Designing a minibinder for a bacterial DUF5615 domain-containing protein

This site on a bacterial DUF5615 domain-containing protein poses a mixed chemical problem. A strand offers backbone groups for hydrogen bonding, while valines and aromatic rings lie among charged side chains. A binder must cover the nonpolar surface without depriving polar groups of partners.

Target sequence: MSIKFLLDENIPYALIDLLESRGFTVMHLKRIGKGGIRNGEVYEFAEKNKMWIITRDADFQNIKKFNTYNVAGIILIKLTLTKTDYLLKSLKRFLDKYNDKLSEKRLIIVEDYVVRVY

Starting binder, 73 residues: QQQNSGKYYIIVPFPPGPLTKGEKKEIIRYLLRVLKEENPEEAEELEKEFEKAQNDDDFDDLLELLRRRLRRQ

Here is the predicted structure of the unmutated complex.
Amino acid sequence: MSIKFLLDENIPYALIDLLESRGFTVMHLKRIGKGGIRNGEVYEFAEKNKMWIITRDADFQNIKKFNTYNVAGIILIKLTLTKTDYLLKSLKRFLDKYNDKLSEKRLIIVEDYVVRVY
Amino acid sequence: QQQNSGKYYIIVPFPPGPLTKGEKKEIIRYLLRVLKEENPEEAEELEKEFEKAQNDDDFDDLLELLRRRLRRQ
């Protein structure tokens, strides 16, 4: 598996287990001592390591910034419920059916009842 | 937003567990807003069907129609 994920500091650790069980490489900003870094630094780290960013920070839906950095992709979580099992189930359903969307650089926005792919 | 090439929608299934009538209506309203962005004519049609809907079978039918329309397949 060549897909790598970089999880924003506010993403639950339980998502690491889900992603690793699927064969993905996962880093979590808080666990690597980079909690609280600026969004530009997150972009730069992901670009250097060719990672997909998973985040709740709406700044990452900025299409101009997305096009500026050569990251592997972005998954923006826009779920209204913060419960971990809700996030895990939403992401699991996405990965089960739409894993092929990770093969190209994309901006993916996961909402309560839809997923938007750019 | 309109300059995004390759844009399309993928529906994530509803929250797990049984849905109340109120939850079904909330999801229908949400999906109608999403459909309106892509196909206002179909959204208007289904908004009228939503206004007539009264029971769980009506809401389940609308949910399935909306899921199919939004998949674009």
């Amino acid at each position: 598996m060549s897909i790598k994920f970089l999880l924003d500091e506010n993403i639950p650790y339980a998502l690491i287990d889900l992603l690793e069980s699927r064969g993905f490489t996962v880093m979590h900003l808080k666990r690597i001592g980079k909690g609280g870094i600026r969004n530009g630094e997150v972009y730069e780290f992901a670009e250097k390591n060719k990672m997909w960013i998973i985040t709740r920070d709406a700044d990452f839906q900025n299409i101009k910034k997305f096009n500026t950095y050569n990251v592997a992709g972005i998954i923006l979580i826009k779920l209204t419920l913060t419960k971990t099992d809700y996030l895990l189930k939403s992401l699991k359903r996405f990965l089960d059916k739409y894993n092929d969307k990770l093969s190209e650089k994309r901006l993916i926005i996961v909402e309560d009842y839809v997923v938007r792919v750019y | 937003q309109q300059q995004n090439s390759g844009k399309y929608y993928i529906i994530v299934p509803f929250p797990p567990g049984p849905l109340t009538k109120g939850e079904k209506k909330e999801i229908i309203r949400y999906l109608l807003r999403v459909l309106k962005e892509e196909n206002p004519e179909e959204a208007e049609e289904l908004e009228k069907e939503f206004e007539k809907a009264q029971n769980d079978d009506d809401f389940d039918d609308l949910l399935e129609l909306l899921r199919r329309r939004l998949r674009r397949q």

Initially, the binder's second strand pairs with target V115 and V117, and its first helix meets target E111, Y113, V114 and R116. Each variant makes one or more swaps in the incumbent, the best binder so far, and is compared with it. All structures and changes in binding are predictions, not measurements.

1. V12E with Y30W is predicted to bind much more weakly. In the incumbent, strand residue V12 rests against target R93 and V115, while helix residue Y30 hydrogen-bonds to target E111 and covers Y113 and V114. Added charge or a bulkier ring could disrupt this fit, but the variant has no reliable pose to inspect.

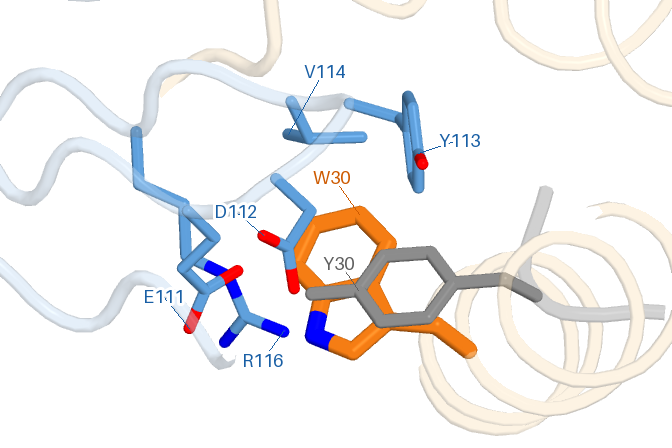
Y30W near target E111, Y113 and V114, with the old side chain gray, the new one orange and target residues blue. Here and below, any dashes link polar atoms that lie close in one sampled model; the description keeps to bonds found in a majority of the models.

2. Y9W underperforms in silico. On the binder's second strand, Y9 lies against target R116 and hydrogen-bonds to it. Tryptophan is larger and lacks the hydroxyl, so it may fit less well, though its placement is too uncertain to tell.

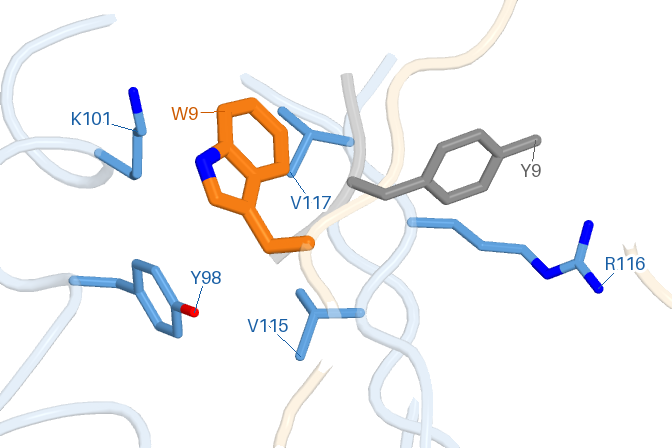
Y9W beside target K101, R116 and V117.

3. Y30F with E37K is predicted to be very harmful. These first-helix swaps remove the hydroxyl available to target E111 and reverse the charge that paired with target R116. No dependable pose emerges, and the two effects cannot be separated.

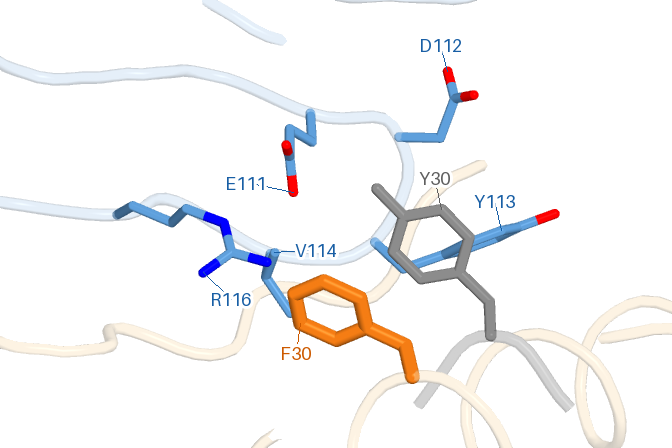
Y30F with target E111, Y113 and V114.

4. S5G is predicted to bind more tightly and becomes the incumbent. Loop residue S5 had no lasting contact, and glycine only grazes target I63, but the pose shifts. Binder Y9 replaces Y8 as the backbone partner of target V117, Y8 settles against target R116 and Y118, and binder I10 now meets target V114. Glycine's flexibility may permit this new register, meaning the alignment of the paired strands.

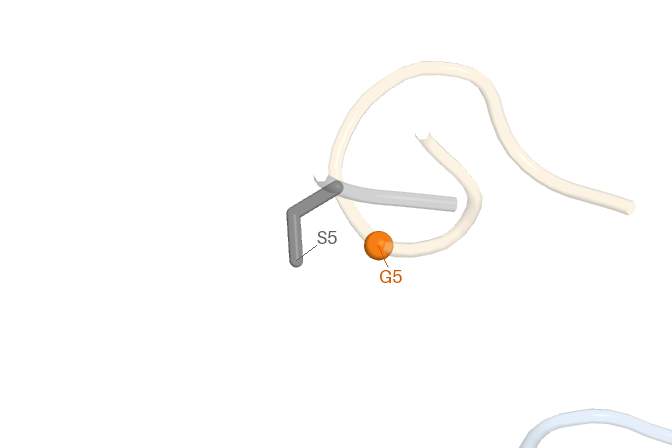
S5G, with the old binder overlaid on the new pose and no target residue near enough to draw.

5. I10Q with E37K is predicted to bind more weakly. In a different pose, binder Q10 trades packing against target V114 for a hydrogen bond to K101 and backbone pairing with V117. Binder K37 loses the salt bridge to target R116. The new polar contacts apparently fail to compensate, though either swap could be responsible.

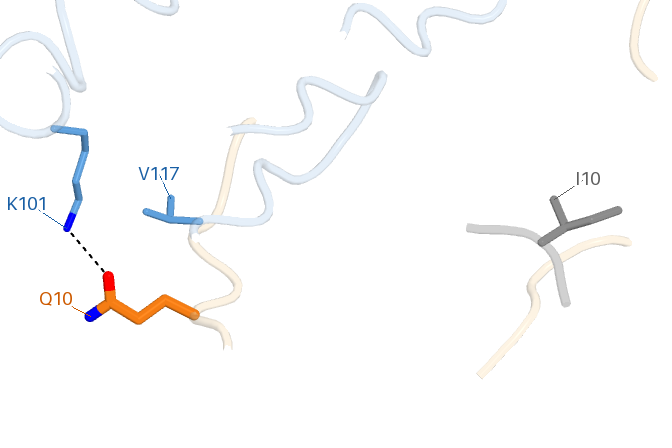
I10Q near target K101 and V117, with the old binder overlaid on the new pose.

6. Q1H underperforms badly in silico. Neither residue at the binder's N-terminus holds a steady contact with the target, so the contacts leave this result unexplained.

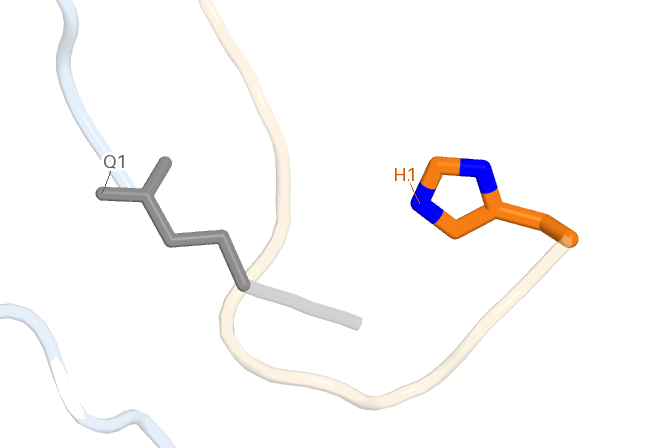
Q1H, with the old binder superimposed on the new pose and no target residue within drawing range.

7. I10L is predicted to bind much more weakly. Binder residue 10 leaves target V114 for Y98, K101 and V117, and binder Y9 loses its backbone pairing with target V117. This resembles the starting arrangement, suggesting that merely moving a side-chain branch can undo the new register.

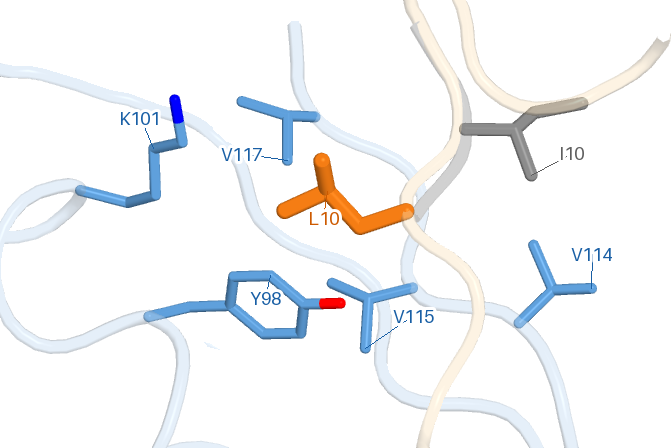
I10L among target Y98, K101, V114 and V117.

8. P13L outperforms the incumbent in silico and replaces it. In the loop after the binder's second strand, proline touched target V114. Leucine reaches target F94, Y98 and V115 and forms a backbone hydrogen bond with Y113. The gain plausibly reflects both nonpolar packing and a backbone NH, which proline lacks.

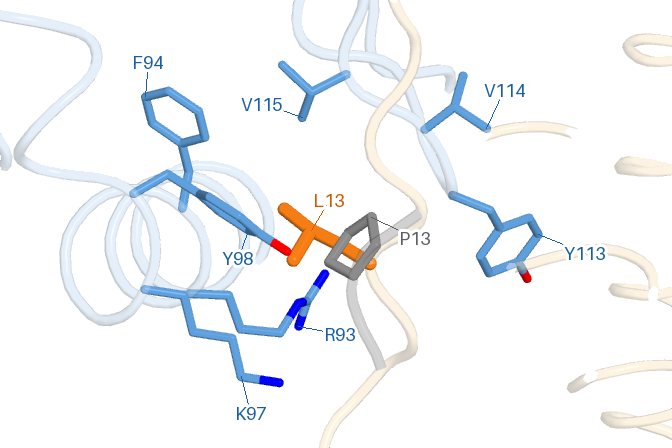
P13L among target F94, Y98, Y113 and V115.

9. Y30R is predicted to be harmful. From the binder's first helix, arginine makes a salt bridge with target D112 and a hydrogen bond to T80, but gives up tyrosine's contacts with target E111 and V114. An aromatic ring with a polar tip seems better suited to this patch.

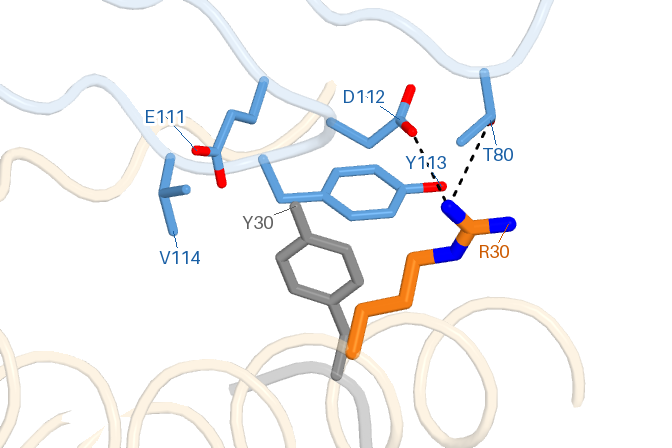
Y30R with target T80, E111, D112 and V114.

10. Y30L is predicted to bind far more weakly. Leucine keeps only the packing against target Y113, losing E111, D112 and V114. Hydrophobicity alone apparently cannot replace tyrosine's reach, flat face and hydroxyl.

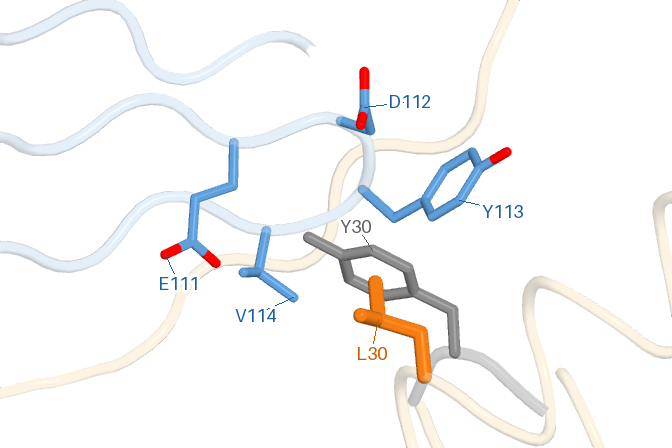
Y30L beside target E111, D112, Y113 and V114.

11. I11L is predicted to be helpful and is carried forward. Both strand residues lie against target Y98 and pair with the backbone of V115, so the benefit may come through their neighbors. The backbone of binder V12 gains a hydrogen bond to target Y98, and binder L13 adds packing against target Y113 and V114, although binder Y9 loses target K101.

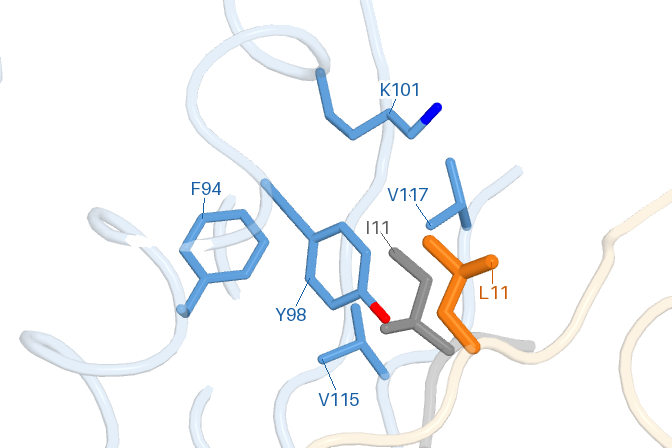
I11L near target Y98, K101 and V115.

12. Together, K7T, I10D, L11E and L13M are predicted to be very harmful. The pose shifts, and backbone pairing with target V115 and Y113 disappears. Binder T7 makes no steady contact, D10 and E11 only brush the target, and M13 retains just target R93. Placing carboxylates on nonpolar surface is a likely cause, but no swap is tested alone.

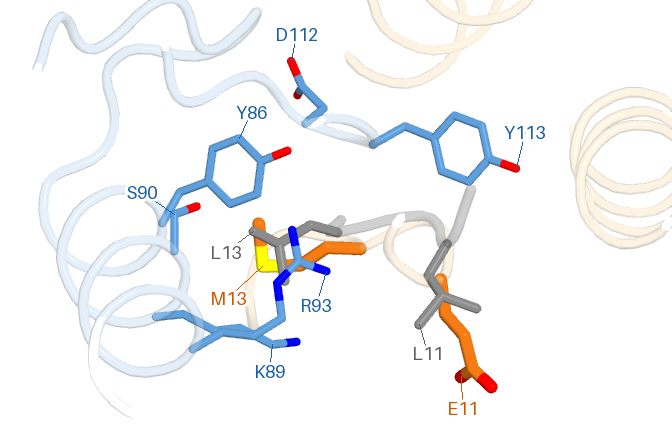
L13M and L11E near target S90, R93 and Y113, with the old binder overlaid on the new pose.

13. F14I with E41R is predicted to bind more tightly, and both swaps are kept. Loop residue 14 loses a backbone hydrogen bond to target R93 and now skims R93 and Y113. Residue 41, in the binder's second helix, stays out of contact. Binder Y9 and L11 gain contacts with target K101, which may help, but neither swap can be credited individually.

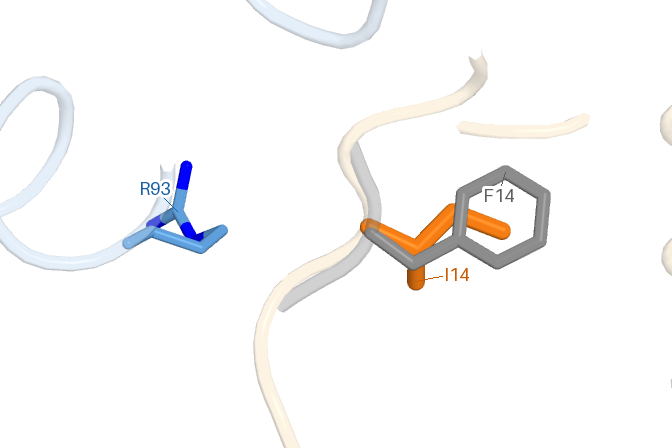
F14I beside target R93.

14. V34G underperforms severely in silico. Glycine removes the first-helix side chain that covered target V114, and the salt bridge from binder E38 to target R116 also goes. A packing gap and a less stable helix are both plausible costs.

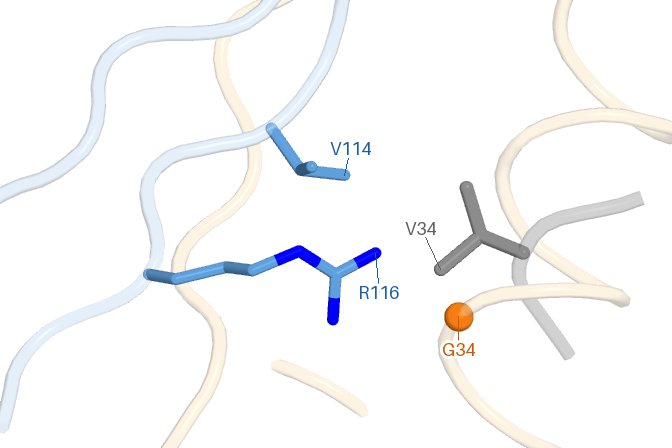
V34G near target V114 and R116.

15. The combination of I10V, L13N, E38L and R71E outperforms in silico and becomes the incumbent. Binder V10 still covers target V114. Binder N13 gives up packing against target F94 and Y98, but hydrogen-bonds to the backbone of target S90 and, through its own backbone, to R93 and Y113. Binder L38 loses the salt bridge to target R116, while third-helix E71 grazes target Y98. The added hydrogen bonds may explain the gain, but their contribution is not isolated.

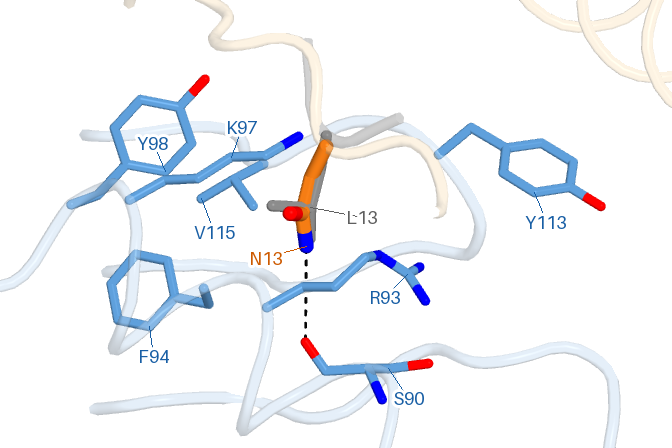
L13N among target S90, R93, F94 and Y113.

16. A variant carrying Q3N, L11I, N13L and E49A is predicted to bind more weakly. Binder I11 loses target K101 and V117 while gaining K97, and binder L13 loses the hydrogen bonds to target S90 and R93. Binder residue 3 sheds only glancing contacts, and residue 49 has none either way. The result fits the preference for leucine in variant 11, though other swaps may contribute.

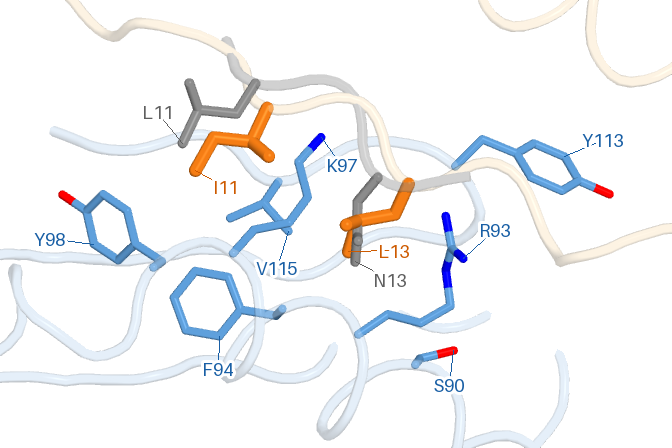
N13L and L11I with target S90, R93, K97 and Y98.

17. E37R is predicted to be harmless, with no clear gain, so the incumbent stays. The helix's salt bridge to target R116 disappears, as do hydrogen bonds from binder Y8 to target R116 and binder Y30 to target E111. These polar contacts seem dispensable here, perhaps because water can replace them.

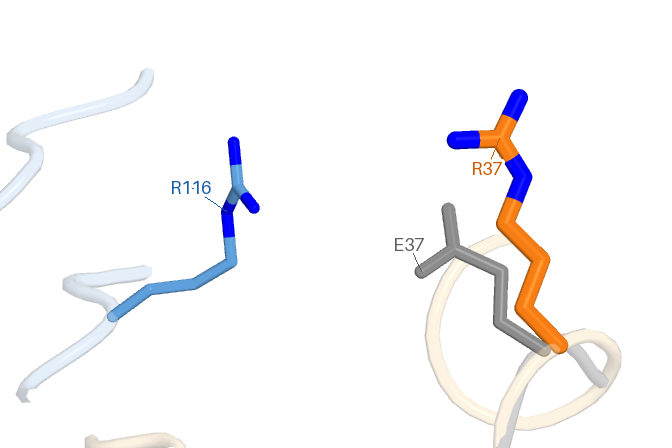
E37R beside target R116.

18. V34T is predicted to bind about as tightly as the incumbent and is not kept. Threonine only lightly touches target V114 and R116, but its valine-like shape may fill space that glycine left empty.

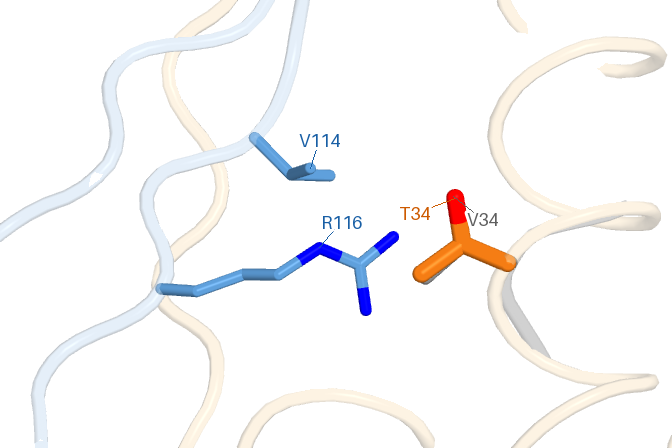
V34T with target V114 and R116.

19. E26M performs about the same in silico, leaving the incumbent in place. This first-helix residue exchanges a hydrogen bond to target Y113 for packing against it. Tyrosine offers both a hydroxyl and a ring, so the trade may be roughly even.

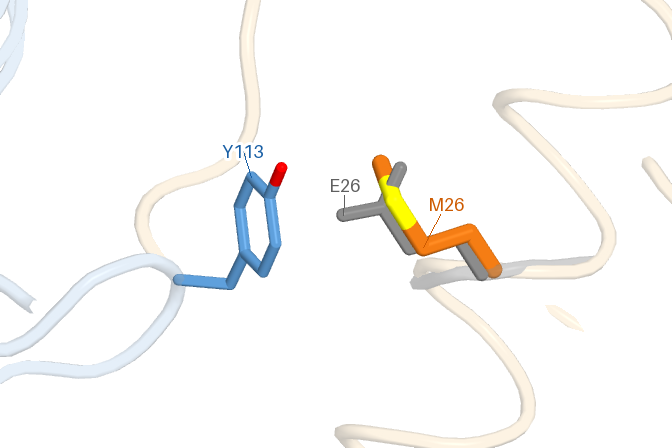
E26M beside target Y113.

The best design overall is variant 15, which is predicted to bind much more tightly than the start and has a confidently modelled interface. It carries S5G, I10V, I11L, P13N, F14I, E38L, E41R and R71E.

Final sequence: QQQNGGKYYVLVNIPPGPLTKGEKKEIIRYLLRVLKELNPREAEELEKEFEKAQNDDDFDDLLELLRRRLERQ

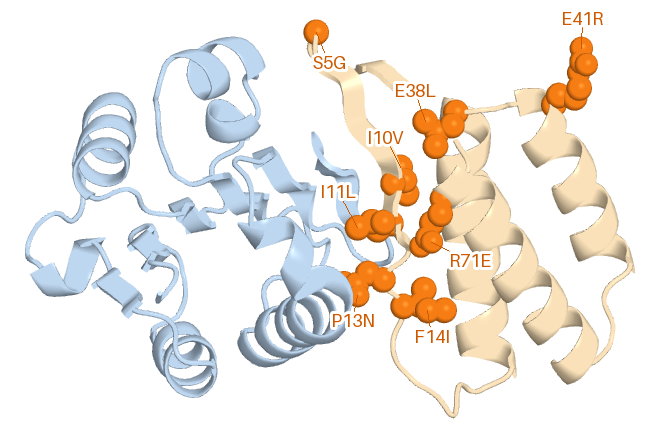
The final complex, with the target pale blue, the binder pale orange and side chains that differ from the start as orange spheres.

For this target, the predictions favor a strand and adjoining loop in which binder residues 9, 11 and 13 pair with the backbone of target V117, V115 and Y113, in the register that arrives with glycine at binder position 5. They favor isoleucine or valine at 10 against target V114, and leucine at 11 against target Y98. Position 13 seems to want a backbone NH, with either leucine for nonpolar packing or, as in the best design, asparagine to reach target S90.

On the binder's first helix, the predictions favor tyrosine at 30 over target Y113 and V114, and a small branched side chain at 34. The polar contacts at 26 and 37 appear replaceable. The swaps to avoid are leucine at 10, arginine or leucine at 30, glycine at 34 and, for unexplained reasons, histidine at 1. Tryptophan at 9 fares poorly in the starting pose, and acidic residues at 10 to 12 look unfavorable, although they appear only alongside other swaps.